Editing a minibinder against a copper-binding protein

The target is a copper-binding protein: MLRSAGLGLAGAVAGCSGSSNGDGSGGETSGDGWAGGTNVAMTDSLKFEPETLTVNVGDTVTWKTVDSVAHSVTAYEEKLPDGAAYFASGGFDSESAARGAYPEGSVGADETYSHTFETAGEFPYFCIPHESGMRGTIVVE

The starting binder is a helical miniprotein of 80 residues: SEEERKKYLEIYKSMGPELRKILIDYQKNGDFSPKDYLFFFVSLMGLSIKEYRELQKEDPEKFKEEVKEMARFMLDLANQ

Here is the predicted structure of the unmutated complex.
Amino acid sequence: MLRSAGLGLAGAVAGCSGSSNGDGSGGETSGDGWAGGTNVAMTDSLKFEPETLTVNVGDTVTWKTVDSVAHSVTAYEEKLPDGAAYFASGGFDSESAARGAYPEGSVGADETYSHTFETAGEFPYFCIPHESGMRGTIVVE
Amino acid sequence: SEEERKKYLEIYKSMGPELRKILIDYQKNGDFSPKDYLFFFVSLMGLSIKEYRELQKEDPEKFKEEVKEMARFMLDLANQ
Repeated sequence: MLRSAGLGLAGAVAGCSGSSNGDGSGGETSGDGWAGGTNVAMTDSLKFEPETLTVNVGDTVTWKTVDSVAHSVTAYEEKLPDGAAYFASGGFDSESAARGAYPEGSVGADETYSHTFETAGEFPYFCIPHESGMRGTIVVE
Repeated sequence: SEEERKKYLEIYKSMGPELRKILIDYQKNGDFSPKDYLFFFVSLMGLSIKEYRELQKEDPEKFKEEVKEMARFMLDLANQ
């Protein structure tokens, strides 16, 4: 960002930390140590890390924005297994609702979003503002 | 800074269709709709929506000018 015009963005304090109840302390693998187990990091490289994560039915996946750029977690509705619950950060019930409401549902720095997967299958998803380069998949077994 | 330049270029390359349309409309019209200011700003920064709304509320005109400056900077980089 060009620094000019005296806007107070640089002086804004990263306020209250988002509360997180991650009880699954899996092995740390990448990013700033968030990725691994049932955790996905969302990074300033505009990536989900890991890009593909395999979990079991009943597992909760937690996404965290680990760097400075905000992201979203938004499922591709038409690509979900039949009968699966839709998921999107912000709690939207459809892909069109999530896209239309953005930036509602953004996950800011140090904030998290979690979803519990009750249906087996493949769950492709994306980040709304960065969709061209930021896509991932949860594989639920 | 060089870190900011790299970040803007990566976001430009990774834009989804909604963000791309917002930037194209800005390029044509020189302005954003009210919703698009927050959309564009959140796409490049990591503050919460609550924090952005506070900044917008404190000085709406400075907020708008900063967002437009971010958009001009991104377009200038993309045209290099």

The site consists mostly of target loops, around Val69, Tyr102 to Glu104, and Pro129 to Ser132. All structures and effects on binding here come from computation, not experiment. Each round edits the best design so far, and its edits carry forward only if they improve on it.

Problem 1. Should Tyr8 to Asn, Met45 to Pro and Met70 to Ile be considered a gain-of-binding variant?

Solution. No, it is predicted to lose binding. Proline packs against target Val69 but lacks an amide hydrogen, which may explain why Met45's backbone hydrogen bond to target Ala70 disappears. The binder also shifts. Positions 8 and 70 make no lasting contact, yet could share the blame.

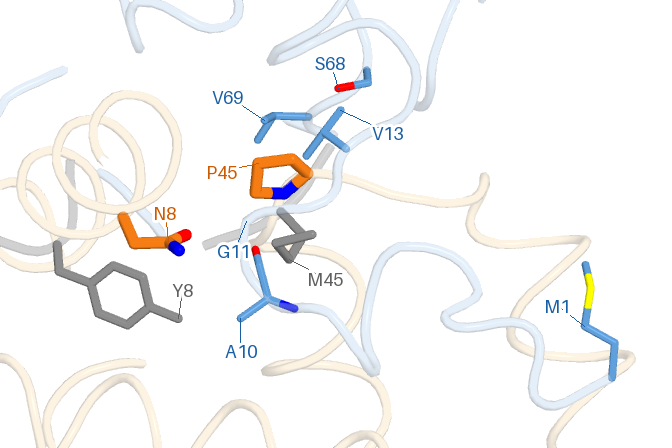
Met45 to Pro and Tyr8 to Asn with target Ser68 and Val69; old side chains are gray, new ones orange and target residues blue. These views use one predicted model apiece and draw its polar contacts as dashes; the text counts only contacts that most of the models share.

Problem 2. Do Phe41 to Trp, Leu44 to Arg and Glu66 to Ser weaken the interaction?

Solution. Yes, the predicted interaction weakens greatly. Originally Leu44 grazes target Val69, Glu66 rests on target Leu7, and Phe41 has no steady partner. The variant cannot be placed reliably, leaving the cause unclear.

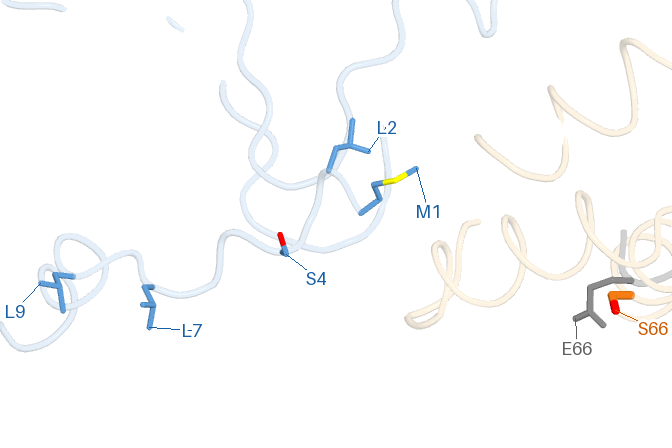
Glu66 to Ser with target Leu2 and Leu7.

Problem 3. Are Ser14 to Gly, Phe39 to Trp and Glu69 to Val expected to enhance or reduce affinity?

Solution. They are expected to reduce it sharply, and no dependable complex emerges. The original residues lie against target His130, Tyr102 with Pro103, and Leu2, respectively. Glycine may loosen the first helix, or tryptophan may crowd its neighbors.

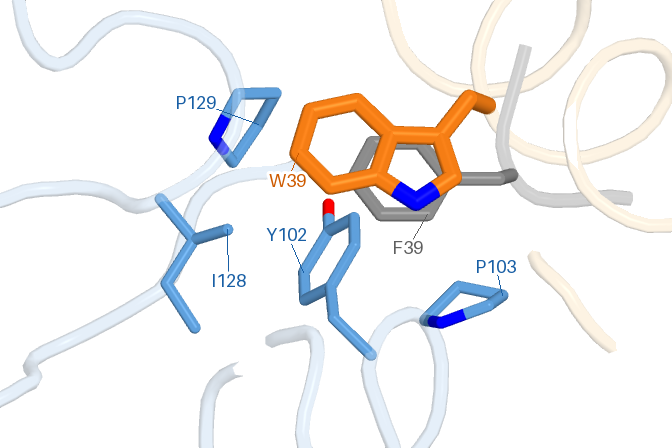
Phe39 to Trp with target Tyr102 and Pro103.

Problem 4. Suppose someone changes Ser14 to Lys. Would that upgrade binding?

Solution. No, the prediction is more of a wash. Lysine trades packing on target His130 for target Leu46 and Gly133, and hydrogen-bonds to target Ser45's backbone, but approaches the like-charged target Lys47. Backbone bonds to target Glu131 and Ser132 survive, perhaps explaining the tolerance. Ser14 stays.

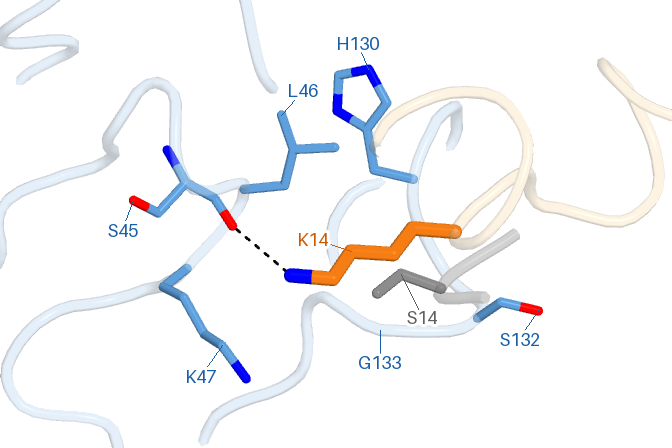
Ser14 to Lys with target Ser45, Leu46 and Lys47.

Problem 5. Is Met70 to Ile any cause for worry?

Solution. Yes, binding is predicted to worsen. Neither side chain, in the fifth helix, steadily touches the target, so contacts do not explain the loss.

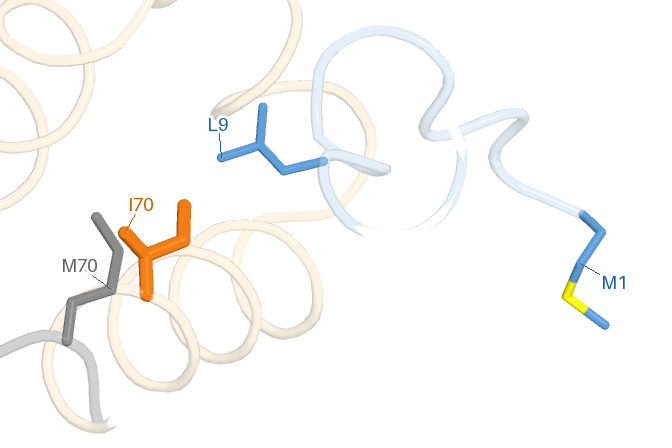
Met70 to Ile with target Met1 and Leu9.

Problem 6. Does Glu18 to Met count as a gain-of-binding edit?

Solution. No, it loses predicted binding. Methionine in the second helix still leans on target Arg99 but cannot form glutamate's salt bridge. That pairing apparently outweighs any repulsion from nearby target Glu131.

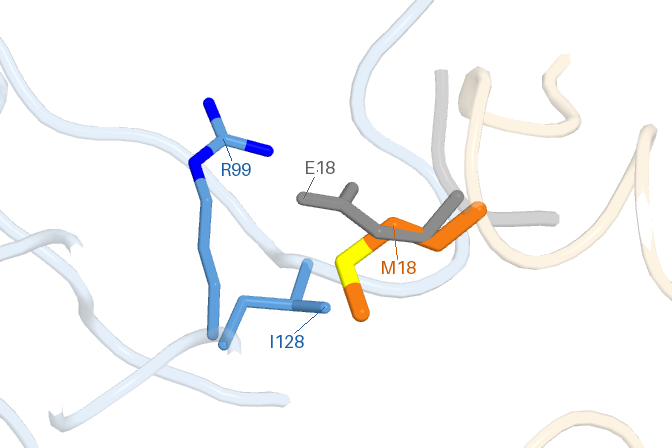
Glu18 to Met with target Arg99 and Ile128.

Problem 7. Does Ser48 to Pro weaken the interaction?

Solution. No, the modelled interaction tightens. Serine only brushes target Glu111, whereas proline packs against it. Its ring may also stiffen this binder loop in a useful shape. Pro48 joins the best design so far.

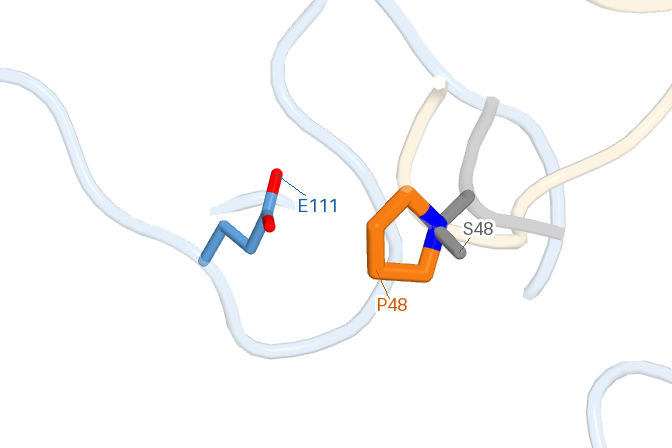
Ser48 to Pro with target Glu111.

Problem 8. Should Leu38 to Phe and Phe39 to Val raise or lower affinity?

Solution. Expected affinity falls steeply. Both third-helix positions keep their partners, target Pro103 and, for position 39, Tyr102. However, the binder moves, losing contacts with target Val69, Leu46 and Ala70. Redistributing bulk here seems to disturb the interface elsewhere.

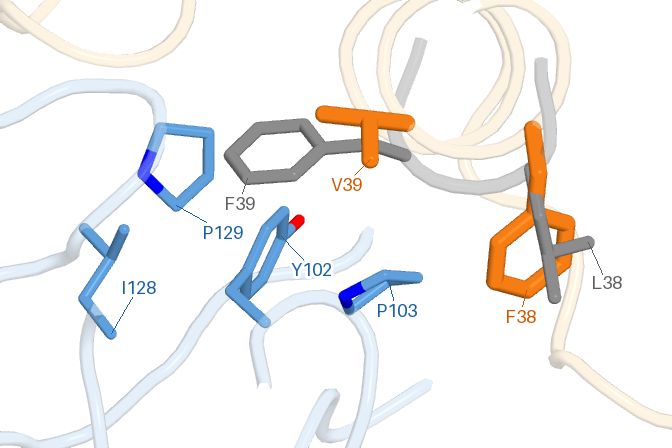
Leu38 to Phe and Phe39 to Val with target Tyr102 and Pro103.

Problem 9. Would Leu38 to Ile, Phe39 to Gln and Phe73 to Ser be an upgrade?

Solution. No, a large predicted downgrade. Isoleucine hardly reaches target Pro103, where leucine packs. Glutamine still meets target Tyr102 and Pro103, but its polar amide probably suits those rings less well. Position 73 has no steady target contact, though serine might weaken the fold.

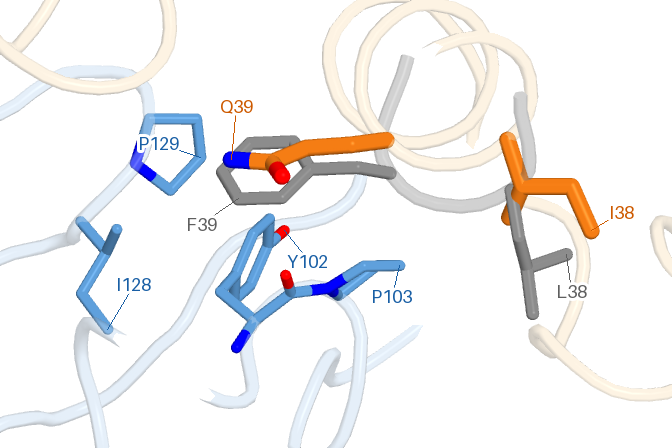
Leu38 to Ile and Phe39 to Gln with target Tyr102 and Pro103.

Problem 10. Should Leu44 to Asp and Arg53 to Val worry us?

Solution. Yes, predicted binding is far worse, with no trustworthy placement. Valine cannot reproduce Arg53's salt bridge to target Glu104, and aspartate puts charge where leucine skims the nonpolar target Val69. Either could be responsible.

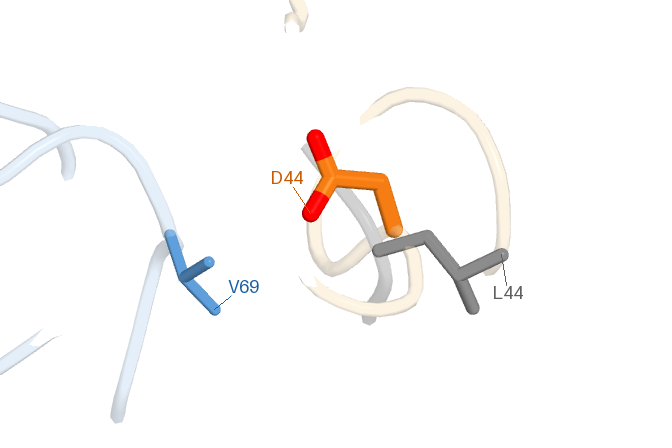
Leu44 to Asp with target Val69.

Problem 11. Is Glu18 to Arg with Leu44 to Tyr a gain-of-binding variant?

Solution. No, computed binding drops heavily and the arrangement becomes uncertain. Arginine would probably repel target Arg99, glutamate's partner, while tyrosine may fit poorly near target Val69.

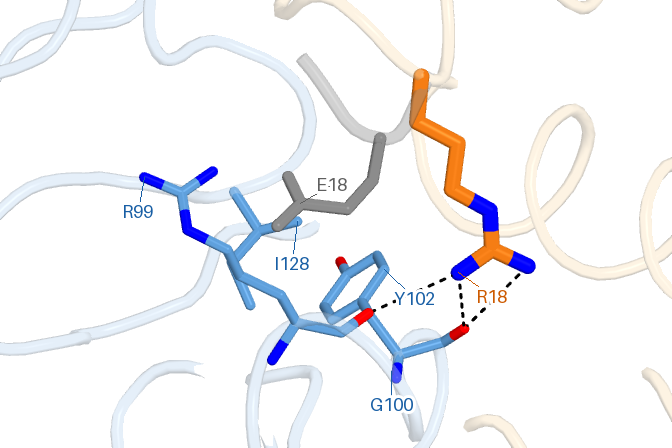
Glu18 to Arg with target Arg99 and Tyr102.

Problem 12. Do Ser14 to Lys, Met45 to Lys and Ile49 to Leu weaken the interaction?

Solution. No, it is predicted to tighten. Lys14 again reaches target Ser45, Leu46 and Gly133, and binder Glu10 now meets that leucine too. Lys45 gives up methionine's packing on target Ala10 but keeps the backbone bond to target Ala70. Leu49, like isoleucine, covers target Pro103 and Glu104. No single edit can claim the gain, and all three carry forward.

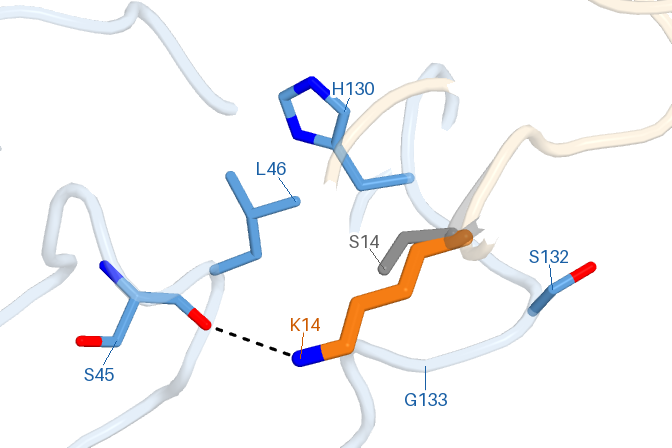
Ser14 to Lys with target Ser45, Leu46 and Gly133.

Problem 13. Are Lys14 to Ser and Leu47 to Lys expected to enhance or reduce affinity?

Solution. They are expected to enhance it. Ser14 returns to target His130, surrendering lysine's side-chain contacts, and binder Glu10 eases off target Leu46. Loop position 47 only grazes target Gly108, before and after. The contacts offer no clear explanation. Both edits are kept.

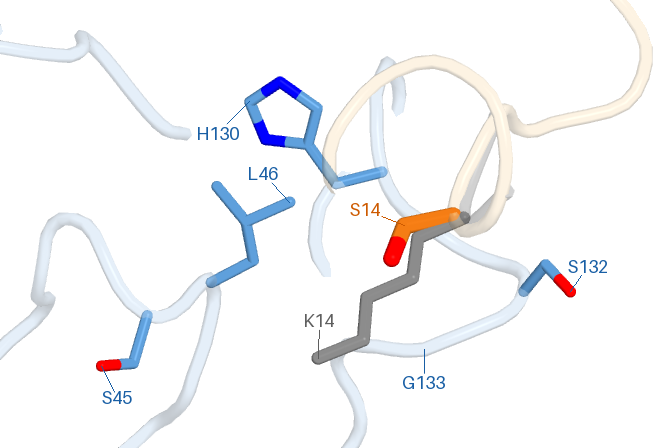
Lys14 to Ser with target Leu46 and His130.

Problem 14. Suppose we change Glu10 to Val, Ser43 to Leu and Lys45 to Phe. Is that an upgrade?

Solution. No, a major predicted downgrade, without a reliable complex. Beforehand, Glu10 lightly touches target Leu46, while the backbones of Ser43 and Lys45 bond to target His130 and Ala70. Bulkier side chains may obstruct that close approach.

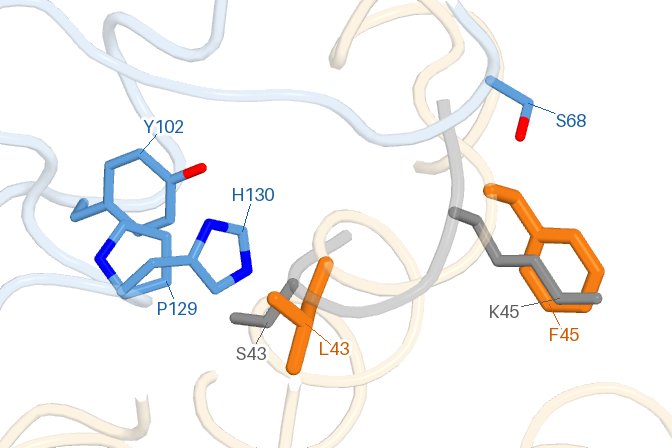
Ser43 to Leu and Lys45 to Phe, overlaid on the earlier pose, with target Ser68, Pro129 and His130.

Problem 15. Need we worry about Lys7 to Glu, Ser14 to Lys and Lys45 to Asp?

Solution. Yes, binding is predicted to worsen greatly. Position 7 loses its hydrogen bond to target Ser68 and packing on target Val69, and now sits near the like-charged target Asp44. Asp45 touches target Leu9 but loses the bond to target Ala70. Lys14 regains its earlier contacts, close to target Lys47. Repulsion and lost bonds plausibly combine.

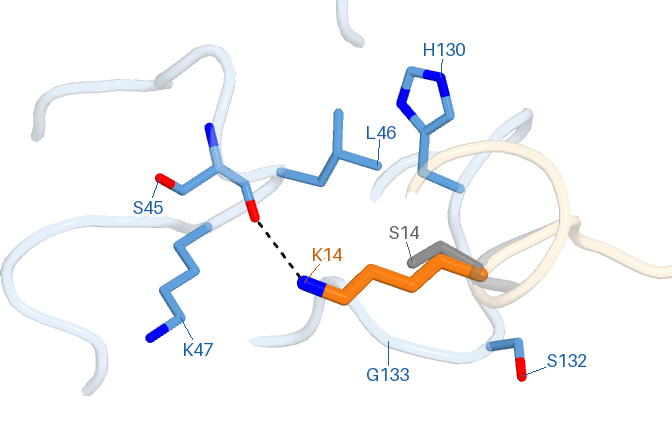
Ser14 to Lys, with the old binder overlaid on the new pose, beside target Leu46 and Lys47.

Problem 16. Should Gly16 to Tyr be considered a gain-of-binding edit?

Solution. No, it brings a large predicted loss and no convincing placement. This loop glycine hydrogen-bonds, backbone to backbone, with target Pro129. Tyrosine probably lacks room there or disfavors the turn that glycine allows.

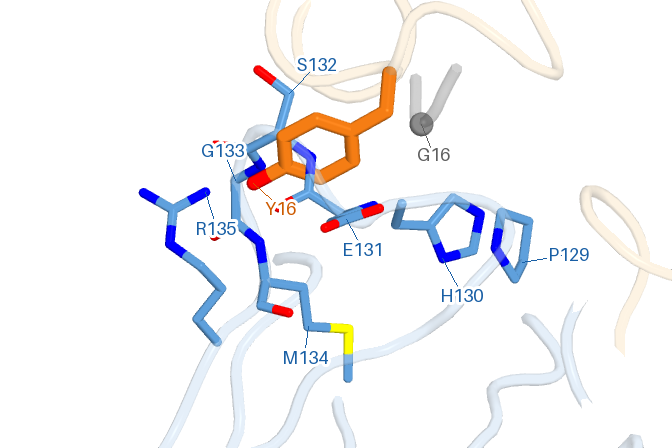
Gly16 to Tyr, overlaid on the earlier pose, with target Pro129 through Arg135.

Problem 17. Do Ser14 to Lys, Lys45 to Pro and Leu49 to Ala weaken the interaction?

Solution. Yes, the modelled interaction weakens. The short Ala49 loses hold of target Pro103 and Glu104, and Lys14 lacks the backbone bond to target Glu131. Pro45 exchanges the bond to target Ala70 for packing on target Val69. Binder Val42 picks up a backbone bond to that alanine, apparently without making up the losses.

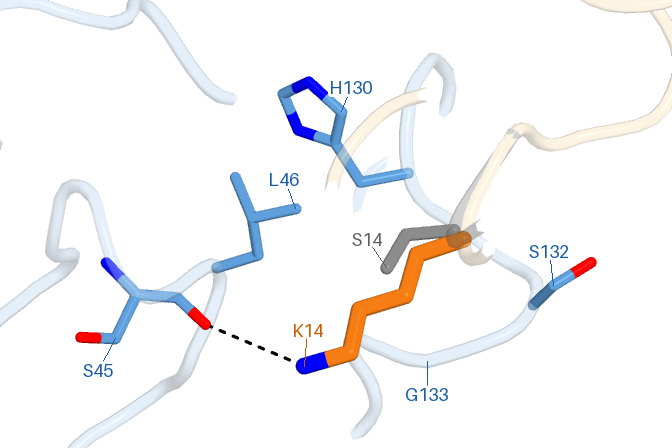
Ser14 to Lys with target Leu46, Ser132 and Gly133.

Problem 18. Should Glu18 to Met, Leu19 to Asn and Ser43 to Glu raise or lower affinity?

Solution. Expected affinity is much lower, and the binder's position is unresolved. The edits remove the charge paired with target Arg99, replace a hydrophobic partner of target Pro129, and add charge and bulk near target His130. Only the first is shown to hurt on its own.

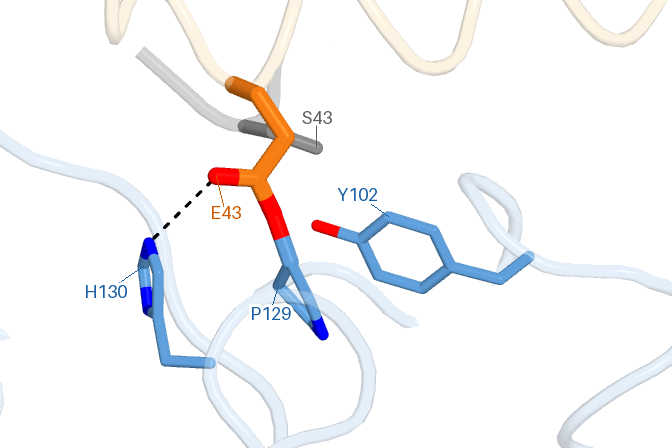
Ser43 to Glu with target Tyr102, Pro129 and His130.

The best design overall comes from round 13 and is predicted to bind far better than the start. It carries Met45 to Lys, Leu47 to Lys, Ser48 to Pro and Ile49 to Leu: SEEERKKYLEIYKSMGPELRKILIDYQKNGDFSPKDYLFFFVSLKGKPLKEYRELQKEDPEKFKEEVKEMARFMLDLANQ

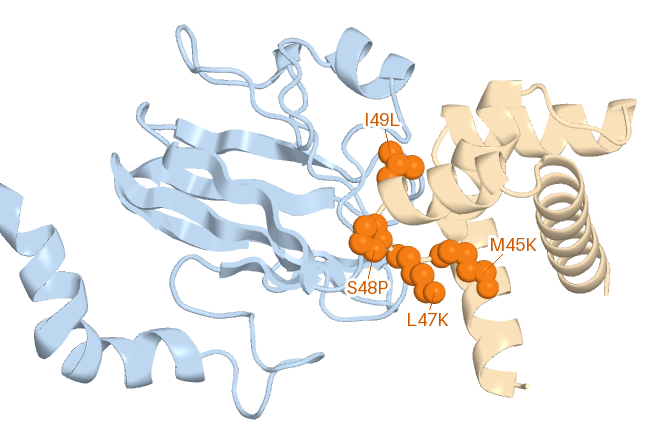
The final complex, with the target pale blue, the binder pale orange and side chains changed from the start as orange spheres.

The predictions favor a binder whose backbone lies close to the target's loops, with hydrogen bonds from binder positions 14, 16, 43, 45 and 46. Single edits give the firmest lessons: glycine at 16, an acid at 18 facing target Arg99, proline at 48 against target Glu111, and methionine over isoleucine at 70. Position 14 accepts serine or lysine.

Combined edits suggest, less certainly, keeping hydrophobic Leu38, Phe39 and Leu49 around target Pro103, Lys7 by target Ser68, and Arg53 opposite target Glu104, along with binder Ser43, Leu44, Lys45 and Lys47. The predictions disfavor bulk at binder positions 16 and 43, charge reversals at 7 and 18, and substitutions at 45 that sacrifice its backbone bond to target Ala70.